Interviewer: Which surface of the target does the binder cover?

Designer: Mostly β-strands of a lipocalin-like protein from Larkinella, where hydrophobic side chains lie among acidic ones. The 66-residue minibinder pairs a strand with one of the target's and lays a helix across that surface. Every structure and binding outcome here is computed, with nothing measured.

Interviewer: The target sequence is MKKVLLFLFVLIAFAACKKDNNDPQPDEKPVATPAEKVAGTYKLSSFHFIEGANEVELPTLPLVEGGKTVASGTAKMTKKSDGKVGLDLSLFIEGEGNVSLLEDQVIEVREVGSNFGLYVDGQRIGDADGGFIIFNISEKDPDTGEELKLAFNAKK

The starting binder is NDDEDEGEVVIRIRFRGEEYEEKESEDEDEDDEERRRRRLVRKILVEFLNHNKETFKKLFDFIKKQ

Predicted structure:
């Protein structure tokens, strides 16, 4: 019968933290920044690249055959600052492995209505909402006149 | 979703003057020739991607020069 003495439950709210701040606190801090909202790893749903006469198109990703992933893509957005992310873009090809296409490419992220715009040097090159990316750059090489395009859609 | 077409194109490549395609297929009745063609398309895809790695960065440089 020795358990009666140790029956003292510490239902002590010493988490009843010090009293000088018992007032209701603001609940809205901190608000996630555009870069934090867009940050994450996205799975490509499509991929398209053009360099002049050279072209690759993967209209639907992941490509699955017989229950195995044959091709897939990843867009990883890493926060660099409140309004900037680094983009890592890669493709996986079964039997060949991962191919890195971009490493830490800086993308500016700005609020646009309820979503986000993606920018490079002030030019809008895509859209995001934190769960989905639309990415599309299309330019002409000023020296050769060749078409250059990089486009993908991606979803968490 | 109809099988009346030959299937949707799932990989399209133009590289060094050649054209390569892979189409959606039914899994279990693929013959050896079709399997060999798919392996070729995938190898060409990786070769393309590795050949063009520097172009992916160059695209962003052109934007910056606007």
């Amino acid at each position: 019968m020795k358990k009666v003495l140790l029956f003292l439950f510490v239902l002590i709210a010493f988490a009843a933290c010090k009293k000088d701040n018992n007032d209701p606190q603001p609940d809205e801090k901190p608000v996630a920044t555009p870069a934090e909202k867009v940050a994450g790893t996205y799975k490509l749903s499509s991929f398209h690249f053009i360099e002049g006469a050279n072209e690759v198109e993967l209209p639907t990703l992941p490509l699955v055959e017989g229950g195995k992933t044959v091709a897939s893509g990843t867009a990883k957005m890493t926060k660099k600052s409140d309004g900037k992310v680094g983009l890592d873009l890669s493709l996986f090809i079964e039997g060949e492995g991962n191919v890195s296409l971009l490493e830490d490419q800086v993308i500016e992220v700005r609020e646009v209505g309820s979503n986000f715009g993606l920018y490079v040097d002030g030019q809008r090159i895509g859209d995001a909402d934190g769960g989905f990316i639309i990415f599309n750059i299309s330019e002409k090489d000023p020296d050769t006149g060749e078409e250059l395009k990089l486009a993908f859609n991606a979803k968490k | 979703n109809d099988d009346e077409d030959e299937g949707e194109v799932v990989i399209r490549i133009r590289f060094r003057g050649e054209e390569y395609e892979e189409k959606e297929s039914e899994d279990e009745d693929e013959d050896d020739e079709e399997r060999r063609r798919r392996r070729l398309v995938r190898k060409i895809l990786v070769e393309f991607l590795n050949h063009n790695k520097e172009t992916f960065k160059k695209l962003f440089d052109f934007i910056k020069k606007q």

Each round edits the current lead and is compared with it. What does R38Q do?

Designer: Binder R38, in the helix, forms a salt bridge with target E65. Swapping it leaves computed binding about level. Glutamine only grazes E65, so that bridge seems dispensable. The start remains the current lead.

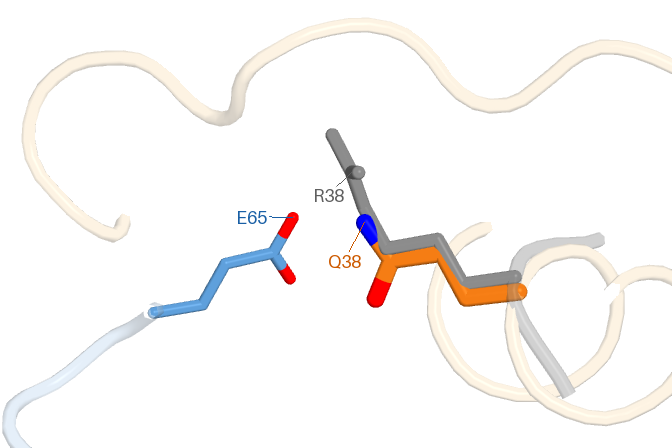
R38Q near target E65, with the old side chain gray, the new one orange and target residues blue. These views use one predicted model apiece and draw its polar contacts as dashes; the text goes by what most predictions agree on, which may be fewer bonds.

Interviewer: And E22M, in the binder's second strand?

Designer: E22 sits near the like charge of target E65. The edit is predicted to be harmless, but no help, and is not kept. Methionine removes that pairing and meets target L63, while binder R42 loses its bridge to E65. These effects may cancel.

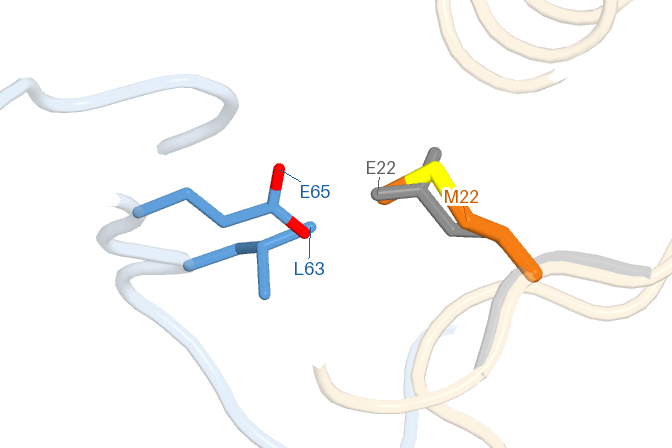
E22M beside target L63 and E65.

Interviewer: What about L59A+D61S, both in the helix?

Designer: L59 rests against target I137, E139, L148 and L150, while D61 has no lasting contact. Computed binding goes up, and this becomes the current lead. Alanine keeps the hydrophobic partners, serine stays off the target, and binder F62 gains target E139, though some contacts elsewhere disappear. A smaller side chain might seat the helix better, or shedding negative charge might suit an acidic surface. Neither edit can be credited alone.

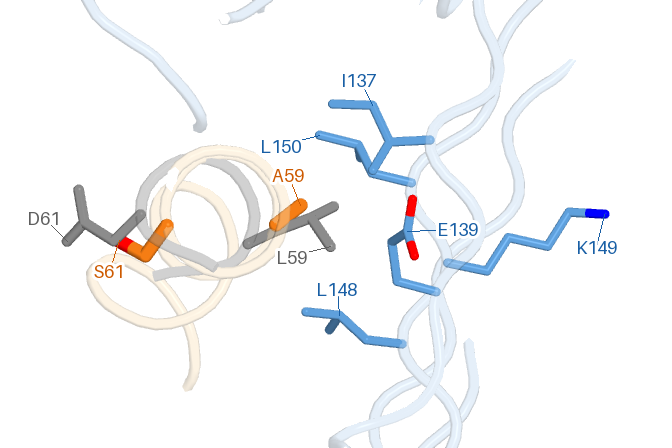
L59A+D61S with target I137, E139, L148 and L150.

Interviewer: How does R12L fare, in the pairing strand?

Designer: R12 holds target E57 through both backbone hydrogen bonding and a salt bridge. The model sees little difference, so the current lead stands. Leucine keeps only the backbone bonding, which suggests the charge matters little.

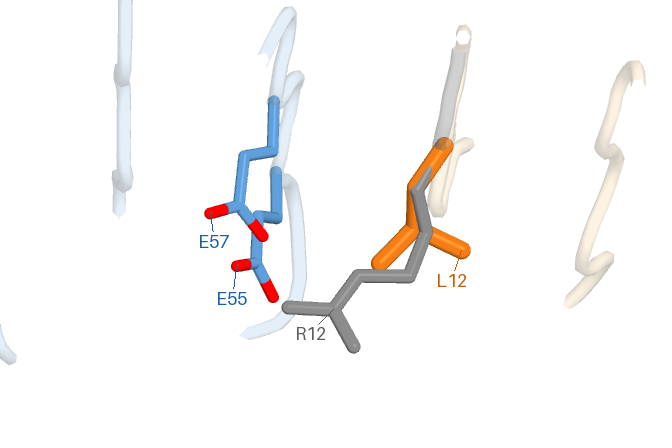
R12L opposite target E55 and E57.

Interviewer: And I11T+F15L, along that same strand?

Designer: I11 nestles against target L58 and L63, and F15 just brushes target N54. This variant is far less likely to bind, by the model, and is dropped. No reliable bound arrangement emerges. Polar threonine may suit those leucines poorly, or F15 may support the binder's own fold; the round cannot separate the two.

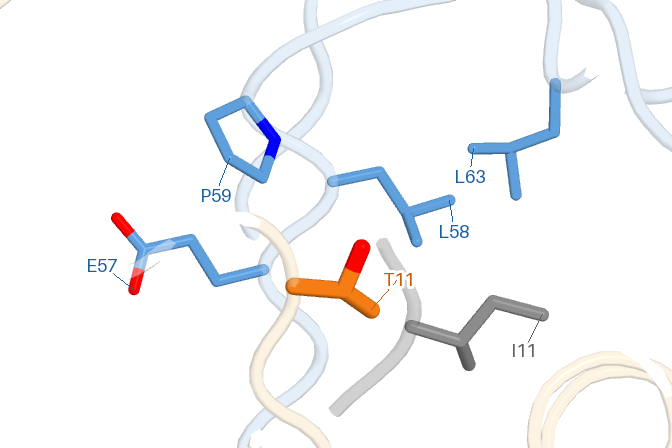
I11T near target L58 and L63.

Interviewer: What happens with F60G?

Designer: The binder's F60 reaches from the helix to target L102, Q105, V120 and I137. The variant is predicted to bind much more weakly and is discarded. Glycine barely reaches L102 and Q105, and nearby binder residues lose hydrophobic contacts too. Removing the ring probably leaves a cavity, and glycine may also loosen the helix.

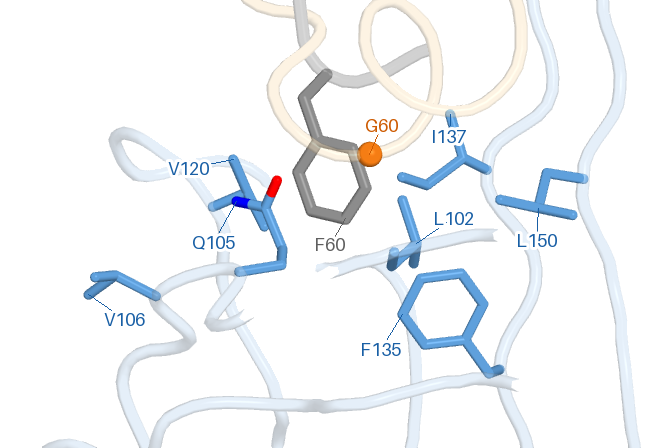
F60G among target L102, Q105, V120 and I137.

Interviewer: And L49I?

Designer: Binder L49, mid-helix, lies against target L91, V99 and L101. The two versions perform alike in silico, so leucine stays. Isoleucine meets the same partners, suggesting that this hydrophobic patch accepts either shape.

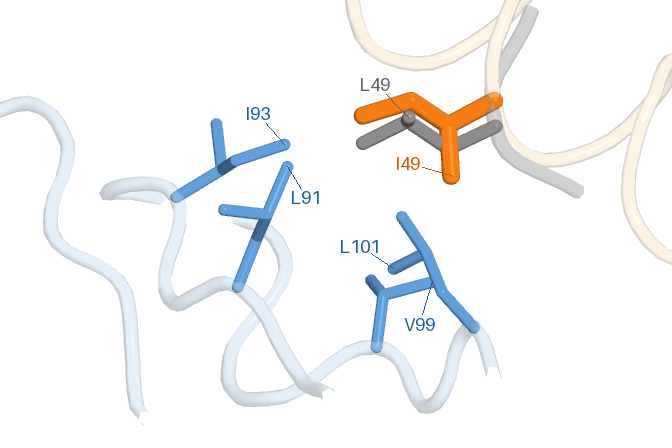
L49I against target L91, V99 and L101.

Interviewer: What about R38Y+L49E?

Designer: These replace the binder's bridge to target E65 and its leucine on that same patch. Computed binding falls steeply, and the pair is rejected. The model cannot place the binder with confidence. Burying glutamate among hydrophobic side chains is the likelier cause, since it gives up water and finds no countercharge, but the tyrosine is not tested separately.

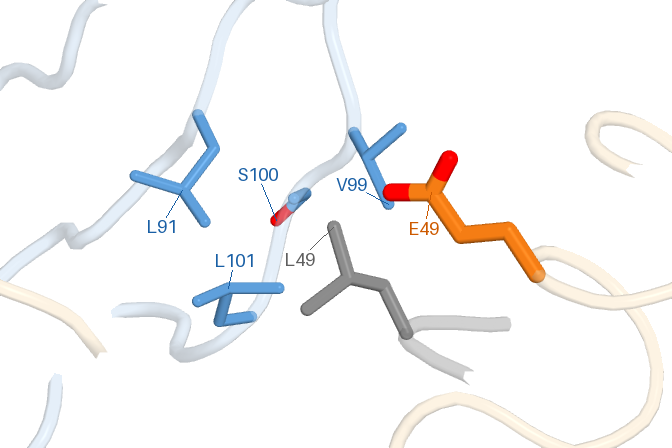
L49E laid onto the earlier design's pose, near target L91, V99 and L101.

Interviewer: How about F62L, near the helix's end?

Designer: Binder F62 touches target E139, D141 and L148. The edit is predicted to be helpful and joins the current lead. Leucine has the same partners, so the contacts don't explain the gain. Perhaps a smaller side chain fits this partly acidic spot more easily.

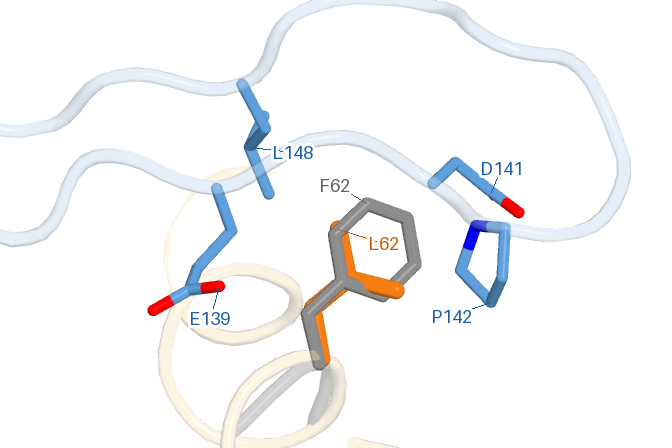
F62L beside target E139, D141 and L148.

Interviewer: And N52H?

Designer: Binder N52, also in the helix, makes only glancing contact with target E51. The variant outperforms the current lead in silico and replaces it. Histidine lies against target F49, E51 and N54, hydrogen-bonding to the latter two, while binder F60 adds target I107. A polar ring plausibly suits a site that offers both an aromatic neighbour and hydrogen-bond partners.

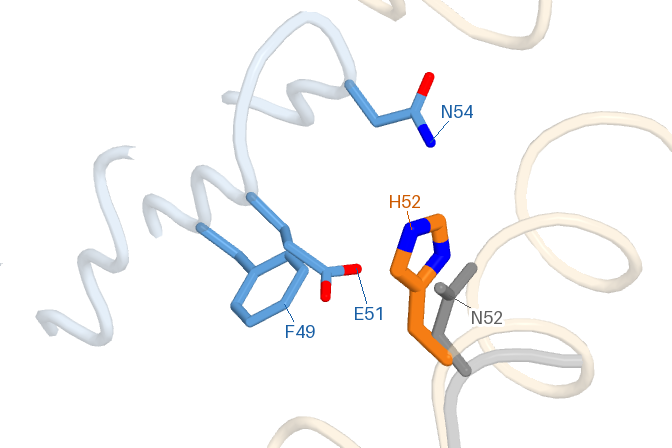
N52H with target F49, E51 and N54.

Interviewer: What comes of R12L+F56I?

Designer: Binder R12 still pairs with target E57, and binder F56 sits against target F49, L101 and L102. Computed binding goes down, so neither edit is kept. L12 retains the backbone bonding, and I56 keeps its partners and adds target L150. However, binder K58 loses target D141 and L148, and binder F60 trades target I107 for L150. Since R12L alone is neutral on an earlier lead, suspicion falls on F56I, whose branched shape may shift the helix.

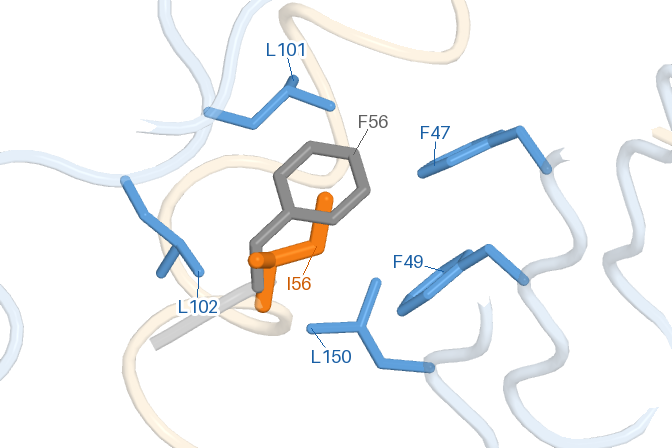
F56I among target F49, L101, L102 and L150.

Interviewer: And R12Y?

Designer: It replaces the arginine bridging to target E57. Predicted binding hardly moves, and the current lead holds. Tyrosine preserves the backbone bonding and leans on target E55. Far away, binder K65 bridges to target D143 and binder Q66 hydrogen-bonds to the backbone of target K140, with no evident benefit.

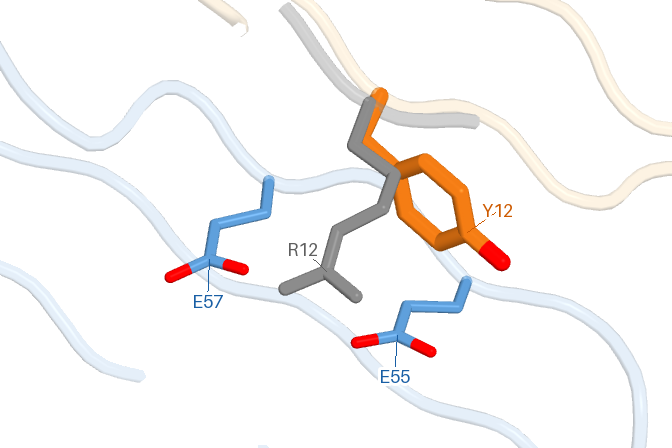
R12Y opposite target E55 and E57.

Interviewer: What about R12H?

Designer: Starting from the same arginine and its hold on target E57, the binder comes out about as likely to bind, by the model. Arginine stays. Histidine keeps just the backbone bonding. That is common to every residue tried here, so it is probably this position's main contribution.

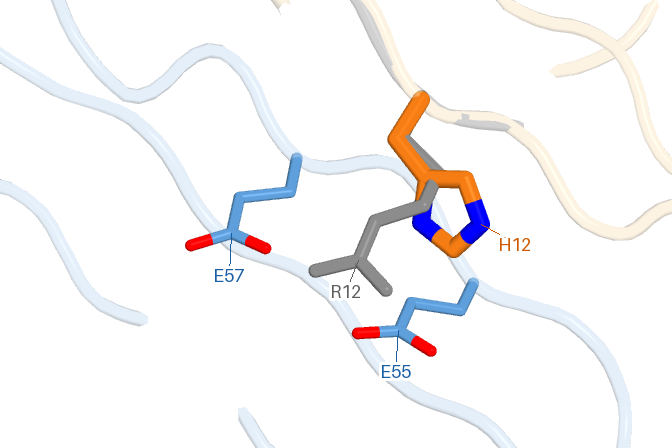
R12H opposite target E55 and E57.

Interviewer: And E19T+F60G?

Designer: Binder E19, in the second strand, has no persistent target contact. F60 now touches target L102, Q105, I107, V120, F135 and I137. The pair badly underperforms in silico and is set aside. Threonine stays clear of the target, glycine merely skims target Q105, V120 and D121, and binder H52 and K58 lose their bonds to target E51 and D141. F60G alone causes a similar drop earlier, so it probably accounts for this one.

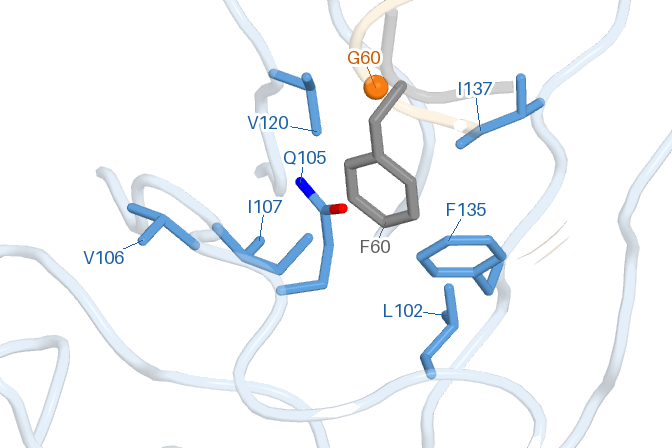
F60G near target L102, Q105, I107, V120, F135 and I137.

Interviewer: What does R16N do?

Designer: Binder R16, in the loop after the pairing strand, has a backbone hydrogen bond to target N54. The edit is predicted to be neutral and is not carried forward. Asparagine keeps that bond, which presumably depends little on the side chain.

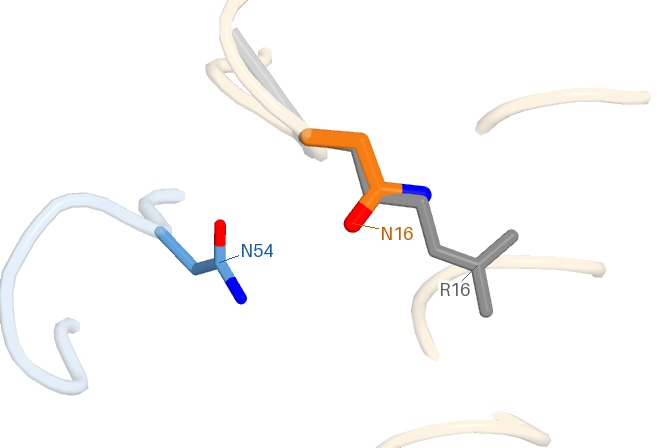
R16N beside target N54.

Interviewer: And R42P?

Designer: Binder R42, within the helix, bridges to target E65 and contacts target V70. The edit is predicted to be very harmful, leaving the current lead in place. Proline scarcely reaches target V70, I93 and E94, and binder I11 loses target L63. The bridge also disappears with E22M at no net cost, so distortion is the likelier explanation: proline lacks the backbone NH that a helix needs.

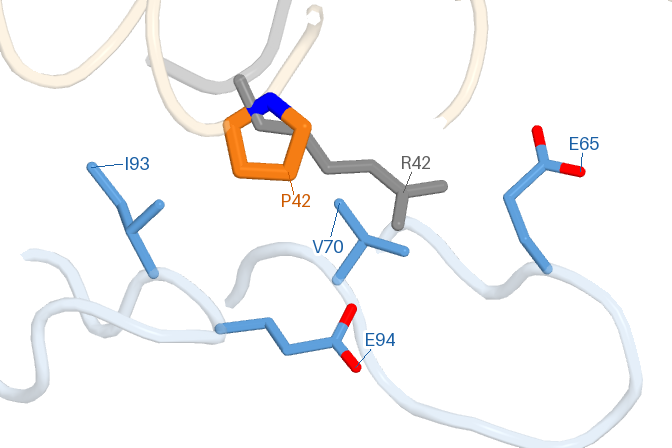
R42P near target E65, V70, I93 and E94.

Interviewer: Which design is best overall?

Designer: The one carrying N52H+L59A+D61S+F62L, which is predicted to bind far more tightly than the start, with a confidently modelled interface. Its sequence is NDDEDEGEVVIRIRFRGEEYEEKESEDEDEDDEERRRRRLVRKILVEFLNHHKETFKKAFSLIKKQ

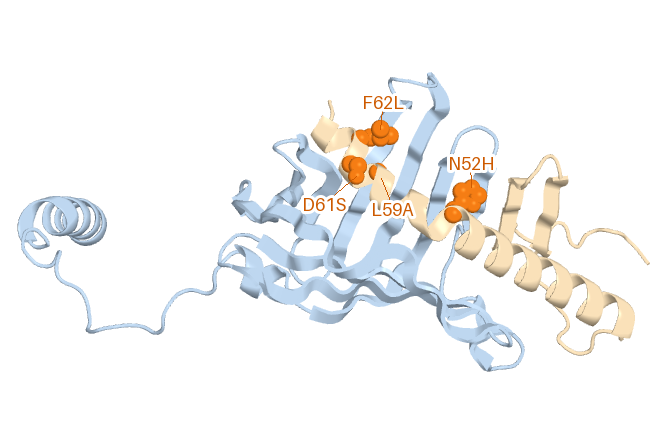
The final complex, with the target pale blue, the binder pale orange and side chains that differ from the start as orange spheres.

Interviewer: So what does this target want from a binder?

Designer: The predictions favor a strand whose backbone pairs with target E55 and E57, alongside an unbroken helix with a hydrophobic face. On that helix, they favor F60 in the hollow around target L102, V120 and I137, leucine or isoleucine at 49, and probably phenylalanine at 56. Histidine at binder position 52 suits the mixed aromatic and polar site, and leucine is preferred to phenylalanine at 62. A59 and S61 are supported only as a pair, as is keeping I11 and F15.

Binder positions 12, 16, 22 and 38 tolerate the single edits tried, so the salt bridges from 12 and 38 look optional. The predictions argue against glycine at 60, proline at 42 and, less certainly, a buried charge at 49.